# Nanobody substitutions against UPF0235 protein E7047_05425

The target is UPF0235 protein E7047_05425 from a Lentisphaerota bacterium, or possibly one domain of it.

Target sequence: MEPVPDGAVTSQGNDTCLISCLATPRASRNALCNWHDGRLKVALAAPPVDGEANKVLVKFMAGVLNVNKSSVEVVNGLTGRRKVVAVKGLSVQEVKDMLTGALQKS

Starting nanobody: DVQLQESGGGSVQAGGSLTLSCTASGLVSNIYLAGWYRQAPGKERELIATIDDDGWTDYKDSVQGRFIITRDNTGDNTKSTVTLQMNRLKPEDTAVYYCNTLDEDTEKDTWGQGTRVTVSS

Structure prediction before any mutation:
């Protein structure tokens, strides 16, 4: 089992966690893959076109973390594969535990 | 800029194998996704295999287990070769196959010229 890398999940304050992600578009299905270079690699069934990948990422991550889609937002990396996702309503440890559990099921 | 040179297409009997090769040259260090698409007569171009810059792969269900995409990791920043090994070929695999690369910084697609594969029953 791979531990969550240092700095991959951090607190922004205001009940918000930041998750460092590495998005990989053009996948056959959405999936958590692994940790790579301190980032959560996420395969997305989406083209790499303006905002479409971000919409799919937000929806997928909300499902993985069992929160409303409105609690999830891409706050950095709106273009490009290195993205930061903000999640409201979970502690850093809750996010880490849920991501670890989801990676074990894949 | 990146330039793509494809090779390996041709005619083969059903059950046979072919290997397609795509050599990317130029600024290849920015290529984070490479892939193979195909377009059969009268159909839309479809993505069939993808590989990223650290070896993660994904396949369309119709080719899973029969096709293998690989990427040469020689450490040379001026060339990269992407290979599609096609095994147990079927007549429905008949198509023009295109290599594609995606640049990390610009998100620009580069396409090869296409190489024709014909599988006879």
């Amino acid at each position: 089992m791979e531990p969550v890398p240092d700095g991959a999940v951090t607190s922004q304050g205001n009940d918000t966690c930041l998750i460092s992600c590495l998005a990989t578009p053009r996948a056959s299905r959405n999936a958590l893959c692994n940790w790579h270079d301190g980032r959560l690699k996420v395969a997305l069934a989406a083209p790499p076109v303006d905002g479409e990948a971000n919409k799919v990422l937000v929806k997928f991550m909300a499902g993985v973390l069992n929160v409303n889609k409105s609690s999830v937002e891409v706050v950095n990396g709106l273009t490009g594969r290195r993205k930061v996702v903000a999640v409201k309503g979970l502690s850093v440890q809750e996010v880490k535990d849920m991501l670890t559990g989801a990676l074990q099921k894949s | 800029d990146v330039q793509l040179q494809e090779s390996g297409g041709g005619s083969v009997q059903a059950g046979g194998s072919l290997t397609l090769s795509c050599t990317a040259s130029g600024l290849v260090s920015n290529i984070y996704l490479a892939g193979w698409y195909r377009q059969a007569p009268g159909k839309e171009r479809e993505l069939i295999a993808t590989i990223d810059d650290d070896g993660w792969t994904d396949y369309k269900d119709s080719v899973q287990g029969r096709f293998i995409i690989t990427r040469d990791n020689t450490g040379d920043n001026t060339k990269s070769t992407v290979t599609l090994q096609m095994n147990r070929l079927k007549p429905e695999d008949t198509a023009v196959y295109y290599c594609n690369t995606l640049d990390e910084d610009t998100e620009k697609d580069t396409w090869g010229q296409g190489t024709r594969v014909t599988v006879s029953s």

The site on the target combines strand residues, including Cys33, Asn34, His36, Lys41 and Arg82, with loop residues, including Pro25 to Ser28, Pro48 and Arg81. All structures and binding outcomes here are computed predictions, not measurements. Each mutant is compared with the parent sequence, meaning the best design up to that point.

## CDR2 and the target strands

W56F shrinks a CDR2 tryptophan that rests against target Thr24, Cys33 and Ala43. The sequence containing W56F is predicted to bind more tightly and becomes the parent sequence. Phe56 lies against target Cys33 and Asn34, and binder Asp53 gains a salt bridge to target Lys41. The smaller ring may let CDR2 settle more favorably on the strands.

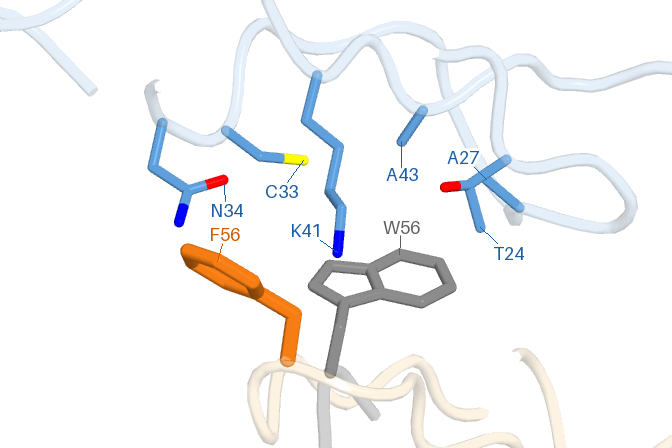
W56F beside target Thr24, Cys33, Asn34 and Ala43, with the old side chain gray, the new one orange and target residues blue. Throughout, dashed lines are the polar contacts of just the one model drawn; a bond that most other predictions lack is treated as absent in the text.

D54E lengthens a CDR2 aspartate that hydrogen-bonds to target Asn34 and His36 and pairs with Lys41. The mutant is predicted to be a far worse binder and is dropped. Glu54 keeps His36 and Lys41 but loses Asn34, and binder Asp53 loses its bridge to Lys41. The extra methylene probably disturbs a closely spaced polar network.

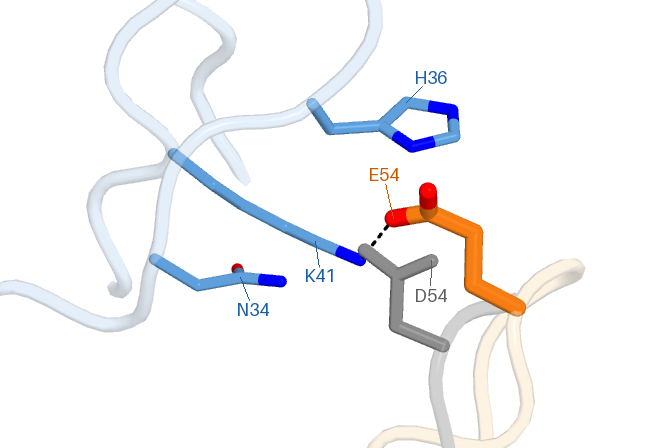
D54E with target Asn34, His36 and Lys41.

F56D puts an acid in place of the ring that touches target Cys33 and Asn34. The binder carrying F56D is expected to underperform the parent sequence, so Phe56 stays. Asp56 pairs with target Lys41 but gives up the packing. Binder Asp53 loses its bridge to that lysine, as does binder Glu104 to target Arg81. The new acid may simply compete for a charge that already has partners.

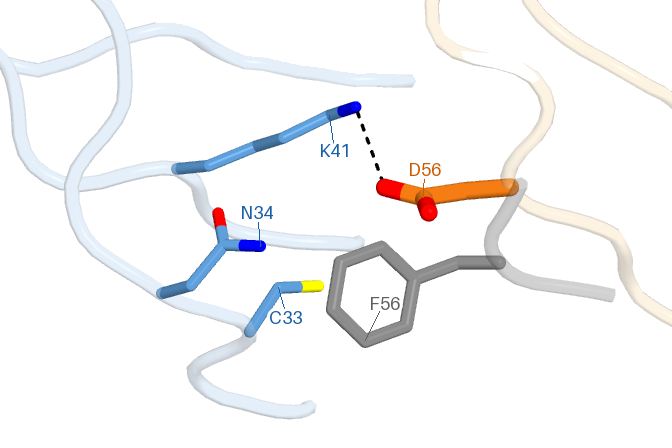
F56D with target Cys33, Asn34 and Lys41.

## Around target Arg26 and Lys41

L102M replaces a CDR3 leucine that only grazes target Pro25, Arg26 and Pro48. The variant binds worse in the prediction and is set aside. Met102 leans on Pro48, and binder Tyr37 gains a hydrogen bond to Arg26. These contacts do not explain the decline.

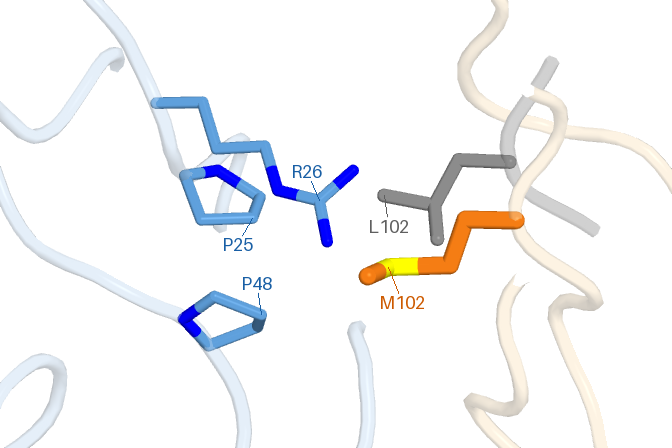
L102M with target Pro25, Arg26 and Pro48.

D52Y swaps a CDR2 aspartate, salt-bridged to target Lys41, for a bulky aromatic. The substitution is expected to weaken the complex greatly and is not kept. The mutant cannot be placed reliably on the target, so its contacts are unknown. Lost charge pairing and crowding are both plausible causes.

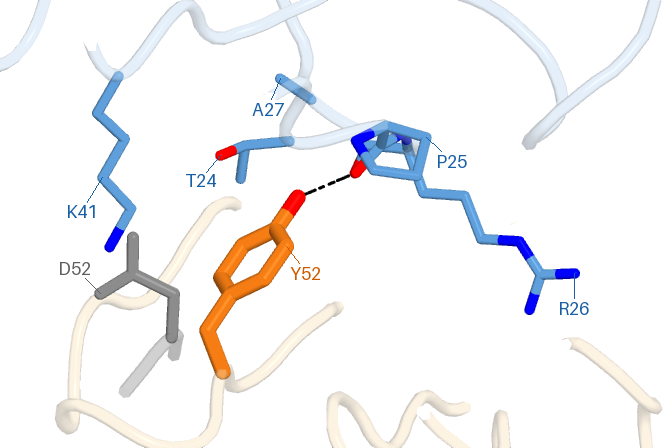
D52Y with target Thr24 to Ala27 and Lys41.

D109L exchanges the CDR3 aspartate that pairs with target Arg26 for a nonpolar residue of similar shape. This sequence is predicted to bind far more loosely, and Asp109 stays. No dependable binding arrangement emerges, which suggests that the salt bridge helps anchor the nanobody.

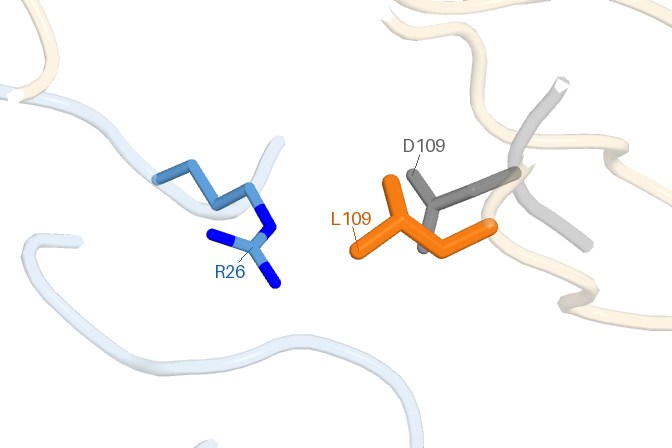
D109L with target Arg26.

L102E introduces a charge where binder Leu102 lightly touches target Pro25, Arg26 and Pro48. The prediction is a much worse binder, which is discarded. Its position on the target is uncertain. Despite the nearby arginine, a carboxylate may be costly to shield from water beside two prolines.

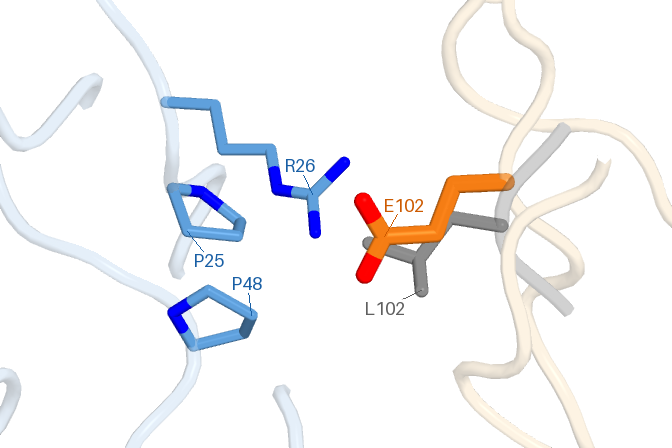
L102E with target Pro25, Arg26 and Pro48.

N100M removes a CDR3 amide that hydrogen-bonds to target Arg26. The binder carrying it falls short of the parent sequence in modelled binding and is dropped. Met100 touches Arg26 without the hydrogen bond. Among other shifts, binder Leu33 trades target Pro25 and Arg26 for Thr24. Nonpolar contact seems an incomplete replacement for the polar bond.

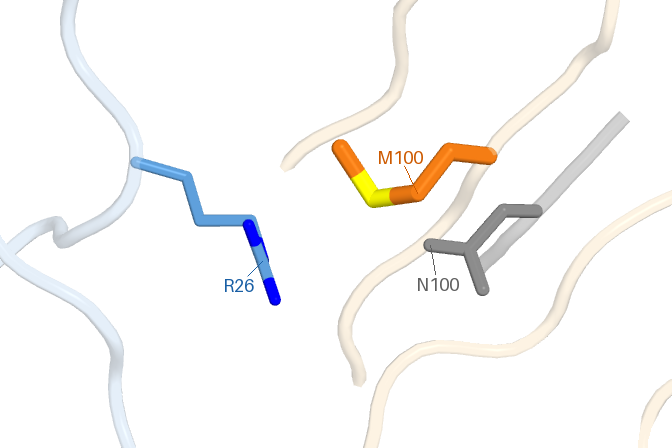
N100M with target Arg26.

N100G removes the same side chain, with its bond to target Arg26, altogether. The variant is predicted to bind far worse, so Asn100 remains. Gly100 makes no lasting contact, and binder Leu33 loses target Pro25. Glycine probably costs more than methionine because it offers no packing either and may loosen the backbone.

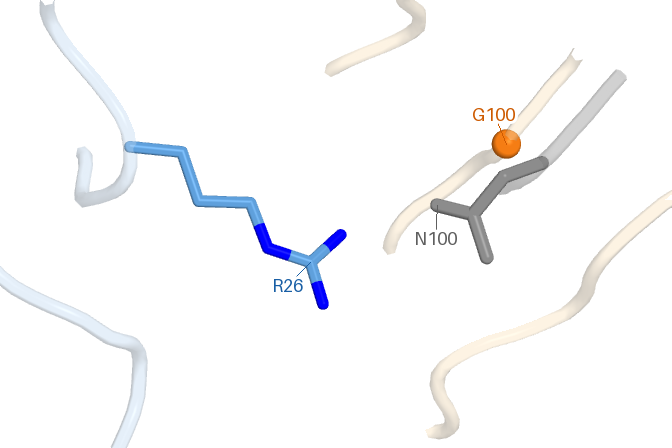
N100G with target Arg26.

L102Q places a neutral amide where the leucine brushes target Pro25, Arg26 and Pro48. It is expected to weaken the complex sharply and is rejected. The modelled placement is too uncertain to assign contacts. With both polar replacements faring worse than methionine, the position appears to need hydrophobic character, with leucine's shape the best of those tried.

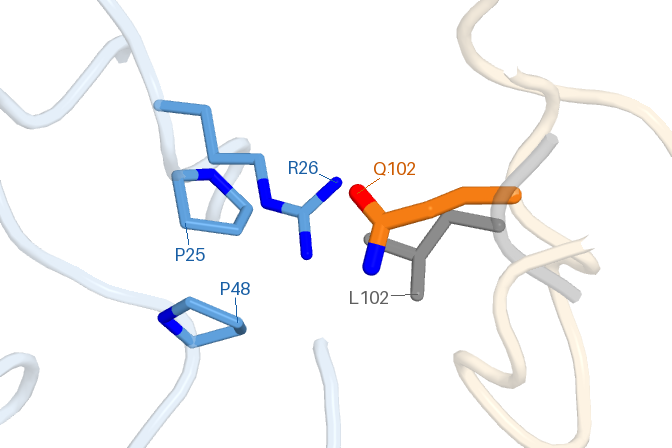
L102Q with target Pro25, Arg26 and Pro48.

## CDR1 and CDR3 near target Arg81

Y32P replaces a CDR1 tyrosine that lies against target Pro25 and Arg81. The sequence containing Y32P is computed to bind more loosely and is not retained. Pro32 touches only Arg81, and binder Glu104 stops packing against that arginine. Proline probably lacks the reach to cover both target residues and may also constrain the loop.

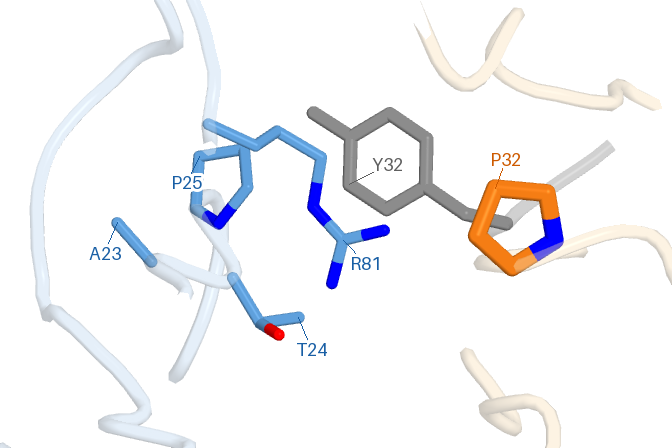
Y32P with target Ala23, Thr24, Pro25 and Arg81.

E107D shortens a CDR3 glutamate that hydrogen-bonds to the backbone of target Gly80 and Arg81 and sits near the like charge of target Asp50. The mutant is predicted to be a better binder and becomes the parent sequence. Asp107 loses those bonds and remains near Asp50. Binder Tyr37 and Leu102 gain contacts with target Arg26, while binder Leu33 and Glu104 lose some packing. Releasing the backbone bonds may allow a better fit around Arg26, though the contacts leave this uncertain.

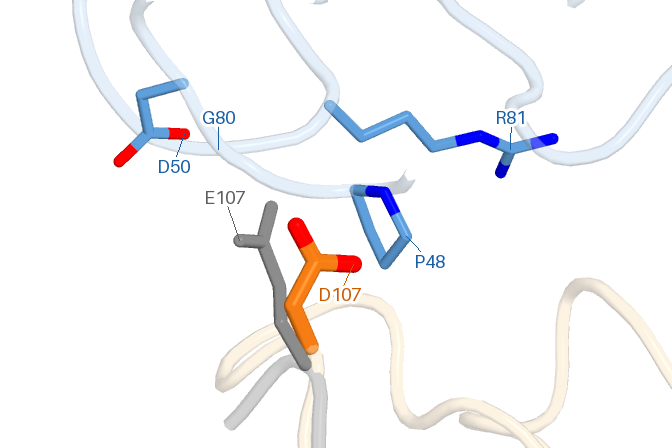
E107D with target Pro48, Asp50, Gly80 and Arg81.

## CDR2 and CDR1 across the strands and loops

F56R puts a long, positive side chain in place of the ring on target Cys33 and Asn34. The binder carrying F56R is predicted to outperform the parent sequence and replaces it. Arg56 still packs against Cys33 and adds a hydrogen bond to its backbone. Arginine likely benefits from combining a polar tip with the packing that aspartate lacks here.

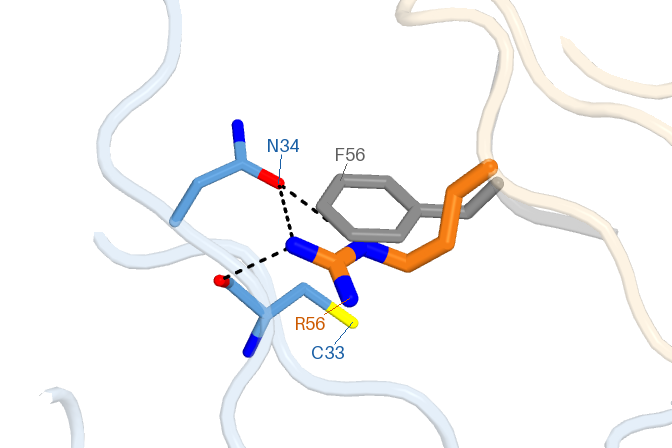
F56R with target Cys33 and Asn34.

D53E extends the CDR2 acid that bridges target Lys41 and Arg81. The variant is predicted to bind about equally well, and the parent sequence keeps Asp53. Glu53 holds both bridges and also touches target His36. Charge seems to matter more than length here, in contrast to binder position 54.

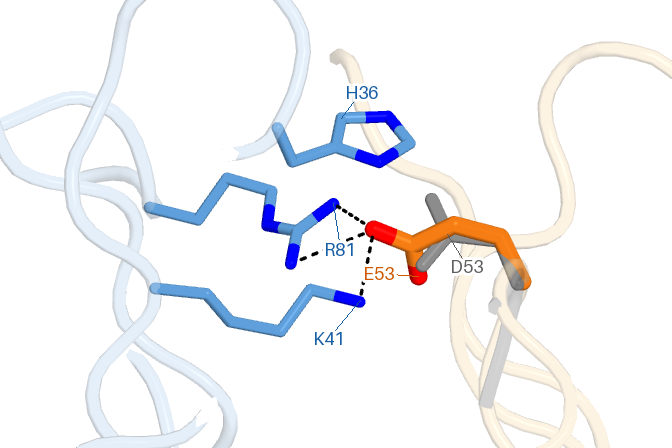
D53E with target His36, Lys41 and Arg81.

D58R reverses the charge of a CDR2 aspartate that sits against target Ala27 and Ser28 and hydrogen-bonds to the serine's backbone and side chain. It is expected to weaken the complex severely and is dropped. Arg58 retains only Ala27. Losing the serine bonds probably outweighs the new CDR3 contacts, which include a bridge from binder Asp105 to target Arg82.

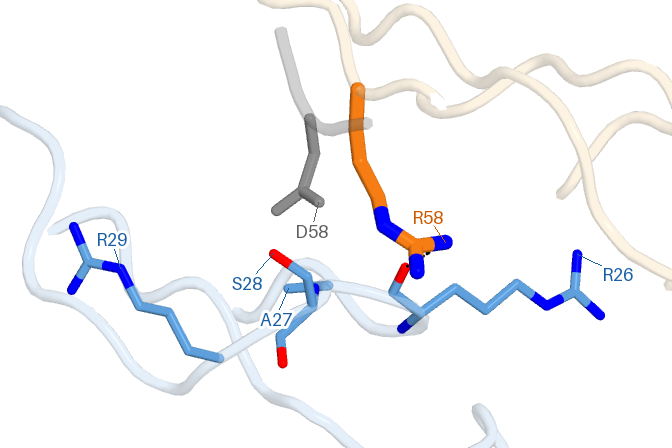
D58R with target Arg26, Ala27, Ser28 and Arg29.

Y32E puts an acid in place of the CDR1 ring that spans target Pro25 and Arg81. This sequence is predicted to bind far more loosely, so Tyr32 stays. Glu32 forms a salt bridge with Arg81 but, like proline, loses Pro25. Since binder Asp53 and Glu104 already pair with that arginine, another acid probably adds less than the ring provides.

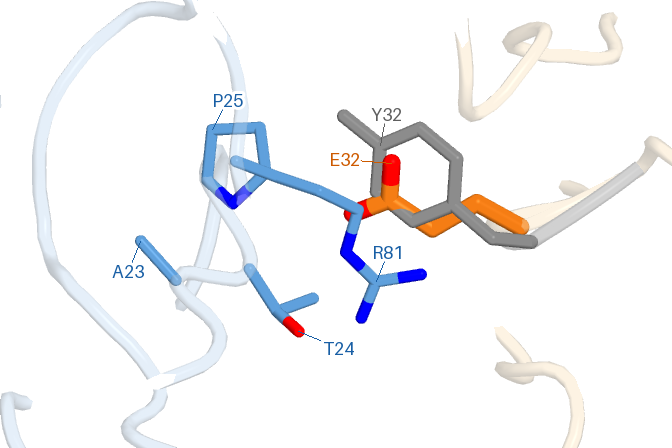
Y32E with target Ala23, Thr24, Pro25 and Arg81.

## The whole interface

The best design carries W56R (by way of phenylalanine) and E107D. It is predicted to bind far better than the starting nanobody, and its interface is modelled with confidence.

Final sequence: DVQLQESGGGSVQAGGSLTLSCTASGLVSNIYLAGWYRQAPGKERELIATIDDDGRTDYKDSVQGRFIITRDNTGDNTKSTVTLQMNRLKPEDTAVYYCNTLDEDTDKDTWGQGTRVTVSS

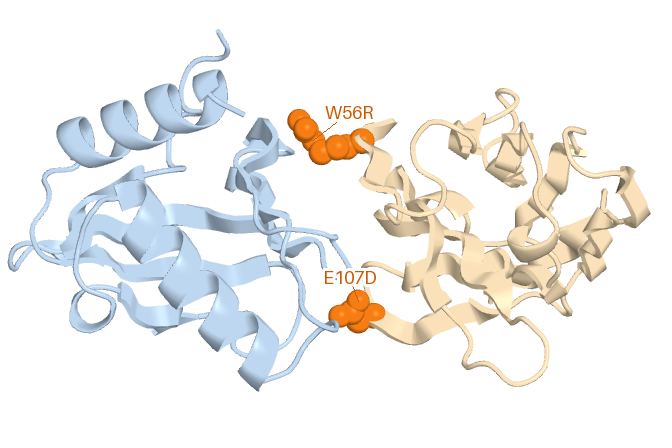
The final complex, with the target pale blue, the binder pale orange and the side chains changed by W56R and E107D as orange spheres.

The predictions favor a binder that meets the target's basic residues with well-placed polar partners. Binder Asp52, Asp53 and Asp54 surround target Lys41, binder Tyr37, Asn100 and Asp109 hold target Arg26, and binder Glu104 pairs with target Arg81 and Arg82. Aspartate is preferred at binder positions 54, 58 and 107, while position 53 accepts either acid. For packing, the binder does best with tyrosine at 32, leucine at 102 and arginine at 56, which also bonds to the target backbone.

The predictions disfavor replacing the binder's polar groups at 52, 100 or 109 with nonpolar or aromatic ones, reversing the charge at 58, removing the ring at 32, or making 102 polar. Although the site is rich in positive charge, extra acids are best avoided at binder positions 32, 56 and 102, where they replace side chains that pack.